# Side-chain swaps in a minibinder against the leucine-responsive regulatory protein

The target was the leucine-responsive regulatory protein, a transcriptional regulator of the Lrp/AsnC family. Its site comprised a strand available for backbone pairing, a neighbouring helical surface and adjoining loops, with several methionines spread across them.

Target sequence: MAVFDKISRRILEILQRDGRITNSELATRVGIPATSMSDRLRRLQREGVILSYGARLDPQKLGLEMLVFIQIKLDKTTPQVFEKFKKAVQTTPEVIECHMVAGGLDYLVKTRFHAMEEYRRFLGDVIMSWPGVIETRTYVVMEELKNDGPLKIAG

Starting sequence of the 65-residue minibinder: GGPPVVILAFVAKHDEDGYPVITIDEAIVDEGAPEKVRKKFLKYLEEKERELEIQEAERAARRAQ

Structure prediction before any mutation:
Amino acid sequence: MAVFDKISRRILEILQRDGRITNSELATRVGIPATSMSDRLRRLQREGVILSYGARLDPQKLGLEMLVFIQIKLDKTTPQVFEKFKKAVQTTPEVIECHMVAGGLDYLVKTRFHAMEEYRRFLGDVIMSWPGVIETRTYVVMEELKNDGPLKIAG
Amino acid sequence: GGPPVVILAFVAKHDEDGYPVITIDEAIVDEGAPEKVRKKFLKYLEEKERELEIQEAERAARRAQ
């Protein structure tokens, strides 16, 4: 586990909330010279601590009001099913997240849709056609209390 | 008490002919649920129930042939 000094920890905390802050302003806030800030940021990105910068979008304003979590059970006895499933998931743009969860070959998929019909088509035409899918269980989200919260940085 | 129970869950499996079949596994909304949550629940439940009626008619038509 890498240990971040106090300066780097504060840089990362600020960046998680405002990724468009200028290097100059960030340097001022954490109390180091601007050239030192540029070097630190390059290192944090090179080392993979900072993965990328991007905009966060409001799903509601994009009409993506329906959030669902889909649990997928795979057939354990089919050779190569895991690799084919992984590739299918990784190349499917509707899939926002996919994780193997406790219980063996159960996967949890996060997706968003404009409406129930879009979800039904995606489930039937895409997910249920993926190799090895035996059964799915969908939980429909009624209220989104917190999404994409900043990571707490130890120190 | 505790917060009202709100659950809407669907299950999908392949039927004997290989078609995906969706069913409502759980549909529970307590009277105490906030109004906006209850509205969203009912909207999705009604939409799914309409879809399931269509699914059942299509299955019946296929089996009659």

All structures described here, and all gains, losses and ties, were computed rather than measured.

In the starting model, binder residues L8, F10 and A12, on the first strand, formed backbone hydrogen bonds with target V140, T138 and T136. The binder's second strand offered acidic side chains to target R137, and its helix ran past target M142, M116 and R120. At each step, a script applied one or more swaps to the incumbent, the best design so far.

(1) The predicted consequence of A9D was weakened binding. On the first strand, alanine had rested against target Y139, whereas aspartate formed a salt bridge with target R137. Binder L8 also lost its backbone bond to target V140 and its packing against V140 and M142, suggesting that the new charge pair came at the expense of strand pairing. The swap was discarded.

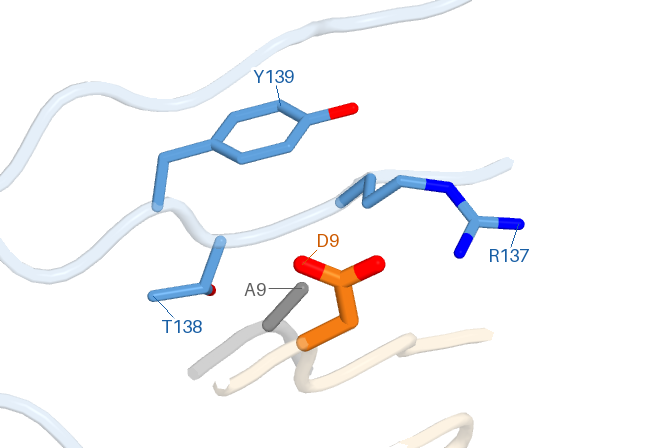
A9D near target R137, T138 and Y139, with the old side chain in gray, the new one in orange and target residues in blue. Each close-up shows one of several predicted models, with close polar atoms joined by dashes; some don't hold up in repeat predictions, and the text doesn't count them.

(2) In brief, the prediction for L8A, P20V and E26K was far worse. No reliable binding arrangement emerged, and the incumbent stayed. The swaps shortened a leucine that had covered target V140 and M142, replaced a proline lying against target G124 and M128, and reversed a charge paired with target R137. Any of these could have contributed.

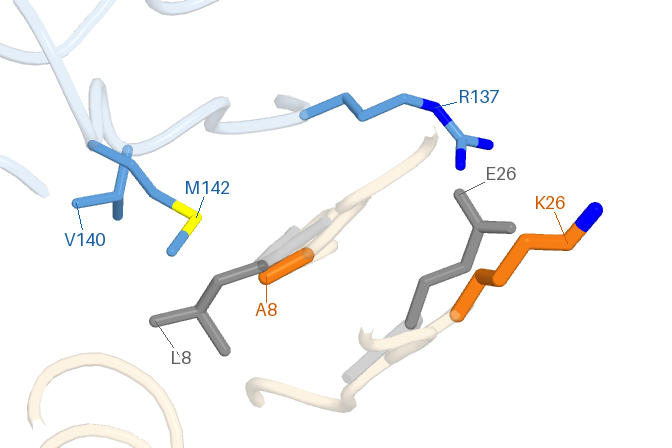
L8A and E26K with target R137, V140 and M142.

(3) Against this target, K13R, D25E and Y44F were computed to be unfavorable. Binder R13 and E25 preserved the salt bridges to target E135 and R137, respectively, but R13 also brought its positive charge close to R137. On the helix, F44 retained the tyrosine's nonpolar contacts but lacked the hydroxyl for bonding to the backbone of target E65. Repulsion or the missing bond may have mattered, and the set was dropped.

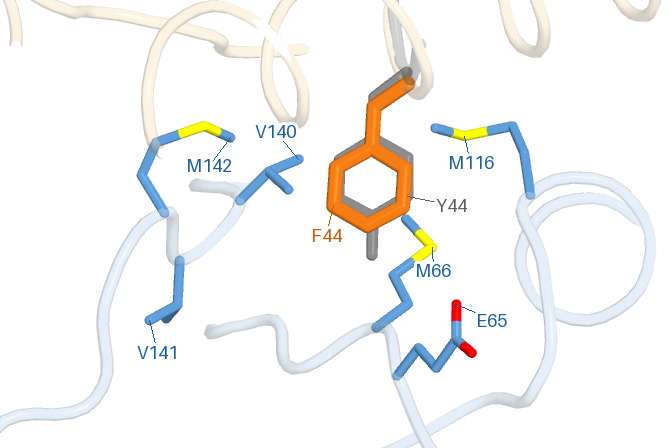
Y44F with target E65, M66, M116, V140 and M142.

(4) F10W resulted in greatly weakened predicted binding. Phenylalanine had sat in the middle of the paired strand, among target M116, Y119, T138 and V140. With tryptophan, the binder could not be placed with confidence, plausibly because the larger ring did not fit that space. F10 was retained.

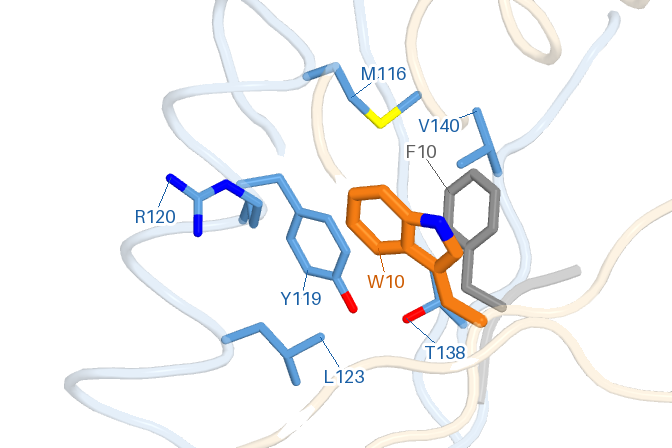
F10W with target M116, Y119, R120, L123, T138 and V140.

(5) In a word, the prediction for A9T was better. Threonine lay against target Y139 just as alanine had, so the contacts did not explain the gain. Its branched side chain favors strand conformations and may have steadied the pairing without the charge that aspartate had introduced here. This design became the incumbent.

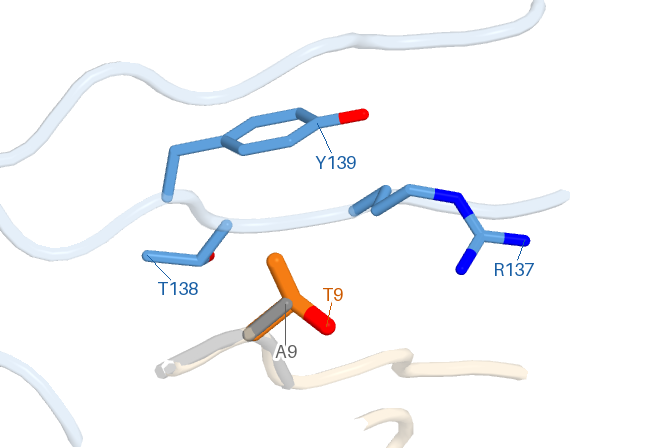
A9T with target R137, T138 and Y139.

(6) For binding to the target, L8I was modelled as strongly unfavorable. Isoleucine kept the backbone bond and packing with target V140 but no longer reached M142. Elsewhere, binder A12 and I22 gained contacts with target L123 and R120, while binder E51 lost its bond to the backbone of target E117 and lay near that residue's like charge. Leucine, which branches farther from the backbone, was probably better shaped to span V140 and M142, and it stayed.

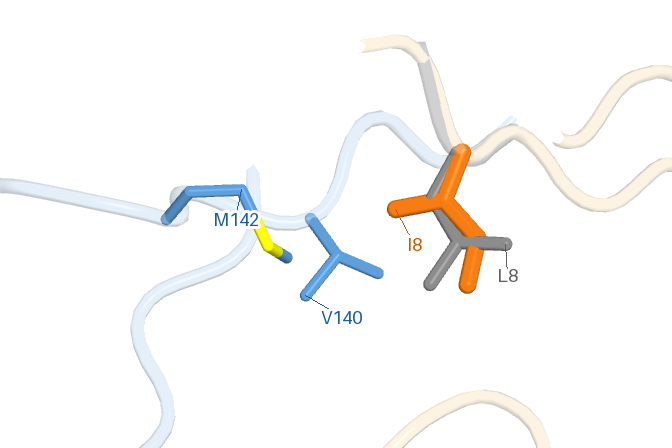
L8I with target V140 and M142.

(7) The joint consequence of F10L, P20F and E51Y was much weaker predicted binding. The swaps removed the first strand's aromatic ring, added bulk where proline had met target G124 and M128, and replaced a helix glutamate beside target R120. With no dependable model of the complex, their effects could not be separated, and none was kept.

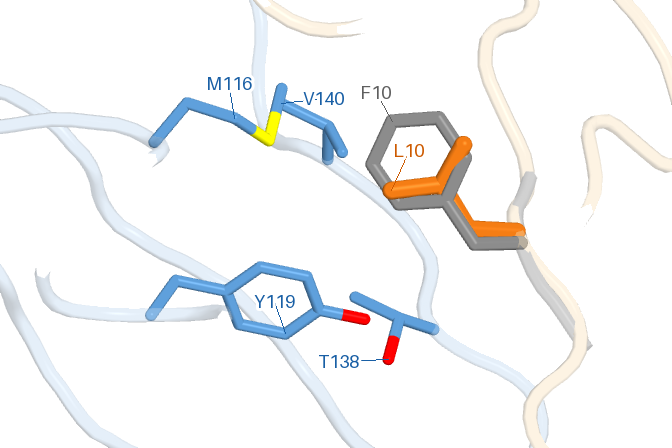
F10L with target M116, Y119, T138 and V140.

(8) The computed effect of I28V was best summed up as roughly neutral. Neither side chain at this second-strand position made lasting contact with the target, which probably explained why losing a methyl group mattered so little. The incumbent kept I28.

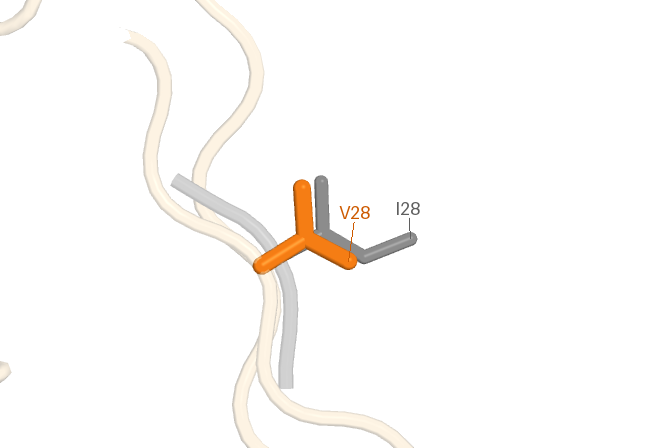
I28V, with no target residue close enough to be drawn.

(9) At this site, K40L was predicted to be highly unfavorable. The helix lysine had lain against target M142, and the leucine variant found no convincing position on the target. Although leucine might seem a natural partner for methionine, lysine's longer, flexible chain and water-compatible tip may have suited this spot better. The swap was rejected.

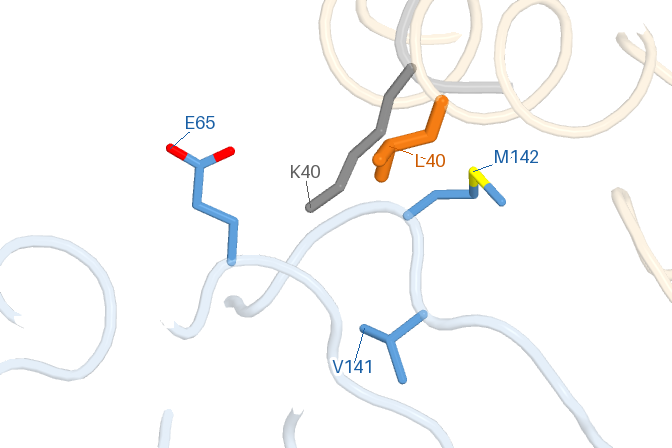
K40L, laid onto the earlier design's pose, with target E65, V141 and M142.

(10) Combining K13R, D25E and F41Y led to sharply weakened binding in the prediction. As in step 3, the salt bridges to target E135 and R137 survived while binder R13 approached the positive R137. On the helix, Y41 touched target M142 as phenylalanine had. Repulsion or a poorly accommodated hydroxyl could have been costly, but the contacts did not account for so large a loss. The incumbent stood.

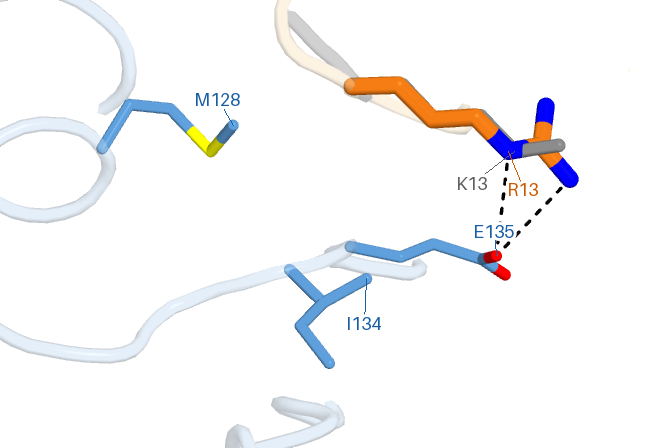
K13R with target M128, I134 and E135.

(11) Put briefly, D25E, K48M and R63K were predicted to be far better. On the helix, M48 kept the lysine's contact with target M116 and also reached Y119, placing a flexible, uncharged chain on a nonpolar patch. The longer E25 added packing to its salt bridge with target R137, while binder position 63 had no steady contact before or after. Binder A12 and I22 gained contacts with target L123 and R120, although binder E51 exchanged its bond to the backbone of target E117 for proximity to that residue's charge. Fuller packing was a plausible cause, but no swap was isolated. All three joined A9T in the new incumbent.

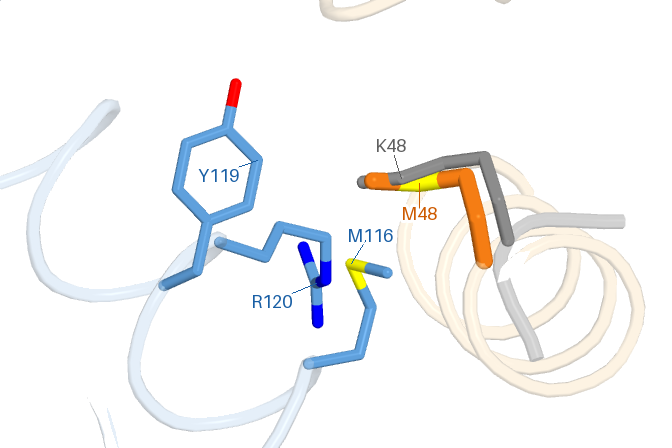
K48M with target M116, Y119 and R120.

(12) With respect to the target, I22T, K40R and Y44H were computed to be unfavorable. On the second strand, isoleucine had leaned on target R120 and L123, whereas threonine only grazed L123. Binder H44 kept the tyrosine's contacts but offered a smaller, more polar ring to target M66, M116, V140 and M142. Reduced nonpolar coverage may have outweighed the new hydrogen bonds from binder R40 to the backbone of target E65 and M142. The set was not adopted.

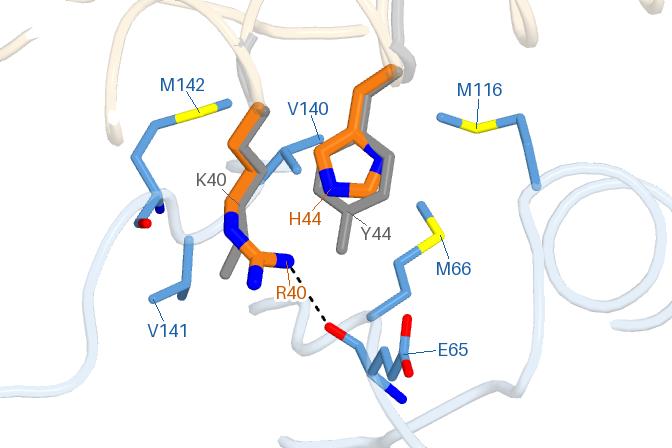
Y44H and K40R with target E65, M66, M116, V140 and M142.

(13) The modelled consequence of F10S, A12R and K40F was severely weakened binding. No trustworthy bound structure was obtained, and the incumbent remained. The first strand had lost its ring and acquired a long, charged side chain where alanine had fitted against target L123 and M128. The helix had also lost its lysine beside target M142, so each swap was a plausible cause.

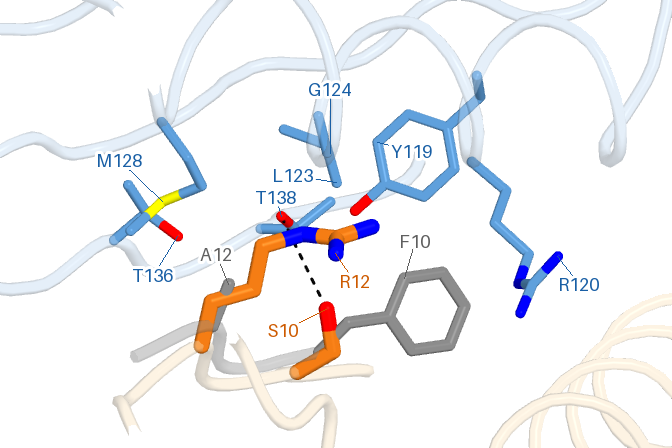
A12R and F10S with target Y119, L123, M128, T136 and T138.

(14) In short, the prediction for A12I, F41L and E51F was much worse. Binder I12 preserved the alanine's contacts, and L41 met target M142 more fully than phenylalanine had, but binder L8 lost its hold on that methionine. On the helix, F51 still touched target R120 but gave up the salt bridge and the contacts with target M116 and E117. Binder E58 lost its own bridge to R120 as well. Losses at both M142 and R120 may have contributed, and the swaps were discarded.

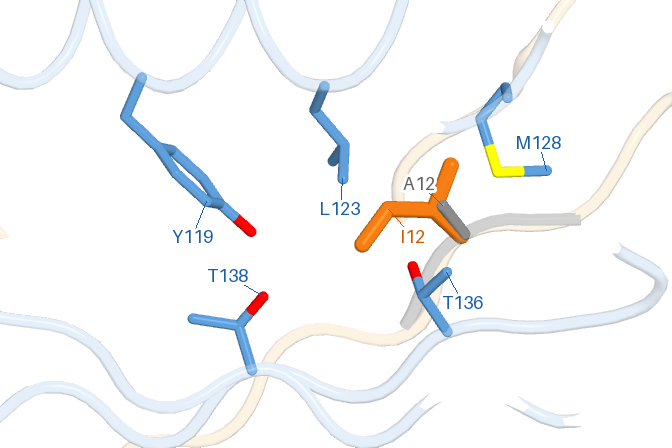
A12I with target Y119, L123, M128, T136 and T138.

(15) Against the target, F10M, E25M and E58Q were predicted to be unfavorable. Binder M10 reproduced the phenylalanine's contacts, although binder M48 slipped away from target Y119. The other swaps removed the negative charges paired with target R137 and R120, leaving M25 against the former and Q58 just brushing the latter. The result was consistent with a preference for acidic partners at these arginines, and the incumbent was unchanged.

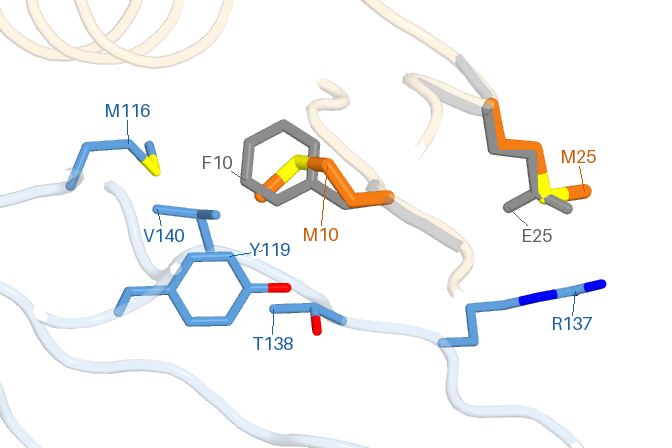
F10M and E25M with target M116, Y119, R137, T138 and V140.

(16) Together, K40R, K43P and Q55F produced far weaker computed binding. Binder R40 again bonded to the backbone of target E65 and M142, binder F55 settled against target R120 and G124, and binder H14 gained a bond to the backbone of target V133. However, binder L8 lost both its strand pairing and its packing. P43, replacing a lysine that had only skimmed target E65, may have distorted the helix and displaced the adjacent strand, since proline cannot donate a backbone hydrogen bond. None of the swaps was carried forward.

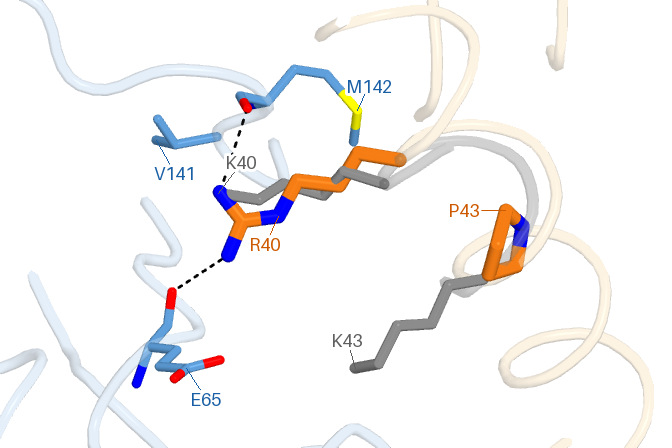
K40R and K43P with target E65, V141 and M142.

(17) Reduced to a word, the prediction for F10S alone was worse. Serine kept the backbone bond to target T138 and added a hydrogen bond to target Y119, but the ring's packing against M116, Y119, T138 and V140 vanished. Binder M48 also lost contact with Y119. A polar bond apparently could not replace that nonpolar surface, though the penalty was smaller than with tryptophan in step 4. F10 stayed.

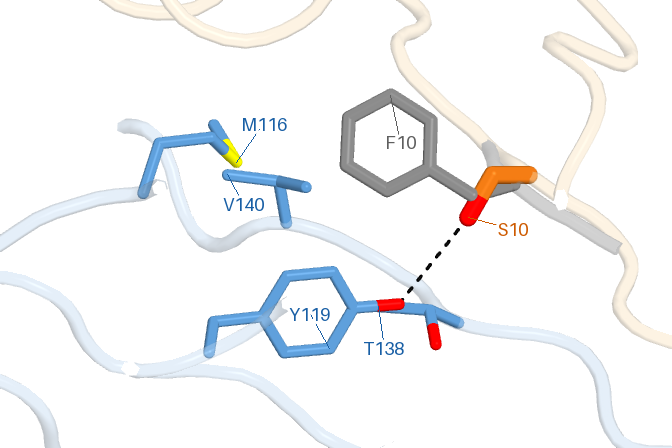
F10S with target M116, Y119, T138 and V140.

(18) For this target, V6N, E25A and Q55E were modelled as unfavorable. Binder positions 6 and 55 made only glancing contact with target M142 and R120, respectively, both before and after. The clearest change was at binder position 25, where alanine lost the salt bridge and most of the contact with target R137. This was the likeliest cause, though it was not tested alone, and the set was dropped.

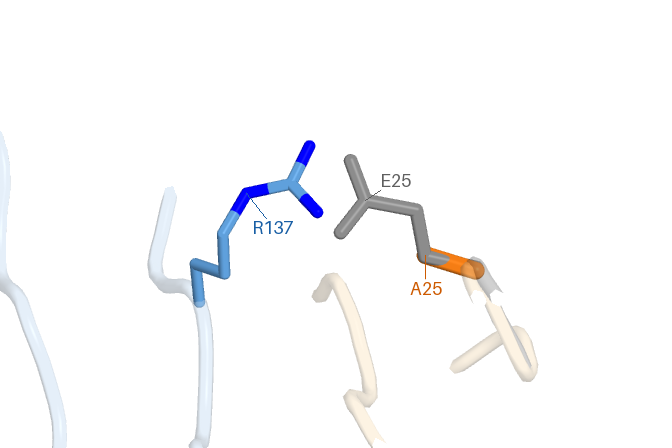
E25A with target R137.

(19) The expected consequence of M48Y was weakened binding. Tyrosine stayed against target M116 but lost Y119, and a new bond from binder E47 to the backbone of M116 did not compensate. The rigid ring was probably less able than methionine to conform to both target residues, and M48 was retained.

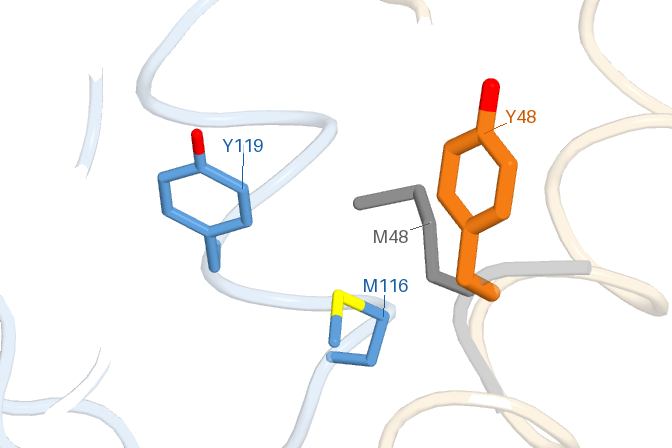
M48Y with target M116 and Y119.

The best design overall was that of step 11, carrying A9T, D25E, K48M and R63K. It was predicted to be far better than the start, and its interface was modelled with confidence.

Final sequence: GGPPVVILTFVAKHDEDGYPVITIEEAIVDEGAPEKVRKKFLKYLEEMERELEIQEAERAARKAQ

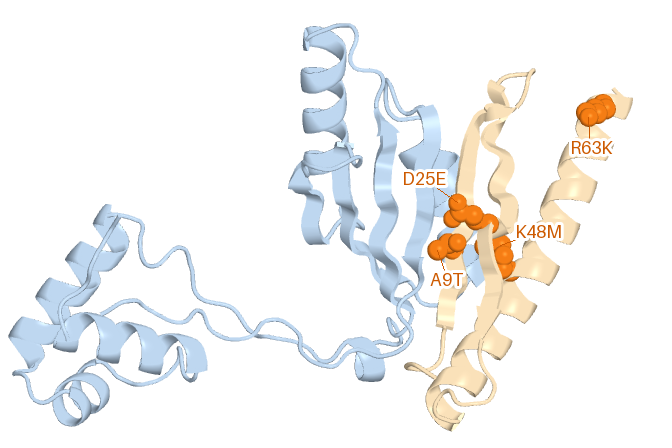
The whole final complex, with the target in pale blue, the binder in pale orange and the side chains that differ from the start as orange spheres.

Overall, the predictions favored a binder strand paired through positions 8, 10 and 12 with target V140, T138 and T136. Along it, they preferred leucine at 8 to span target V140 and M142, threonine at 9 beside target Y139, and phenylalanine at 10 to fill the space by target M116 and Y119. On the helix, they favored lysine at 40 against target M142 and flexible methionine at 48 across M116 and Y119. With less certainty, because the evidence came from combined swaps, they supported a small residue at binder position 12, a nonpolar one at 22, tyrosine at 44, and glutamates at 25 for target R137 and at 51 and 58 for target R120.

The predictions argued against aspartate at binder position 9, tryptophan or serine at 10, isoleucine at 8, leucine at 40 and tyrosine at 48. More tentatively, they disfavored arginine at 13, proline within the helix and removal of the acidic partners of the target arginines. New salt bridges or hydrogen bonds brought no net predicted gain when strand pairing or nonpolar packing was lost alongside them.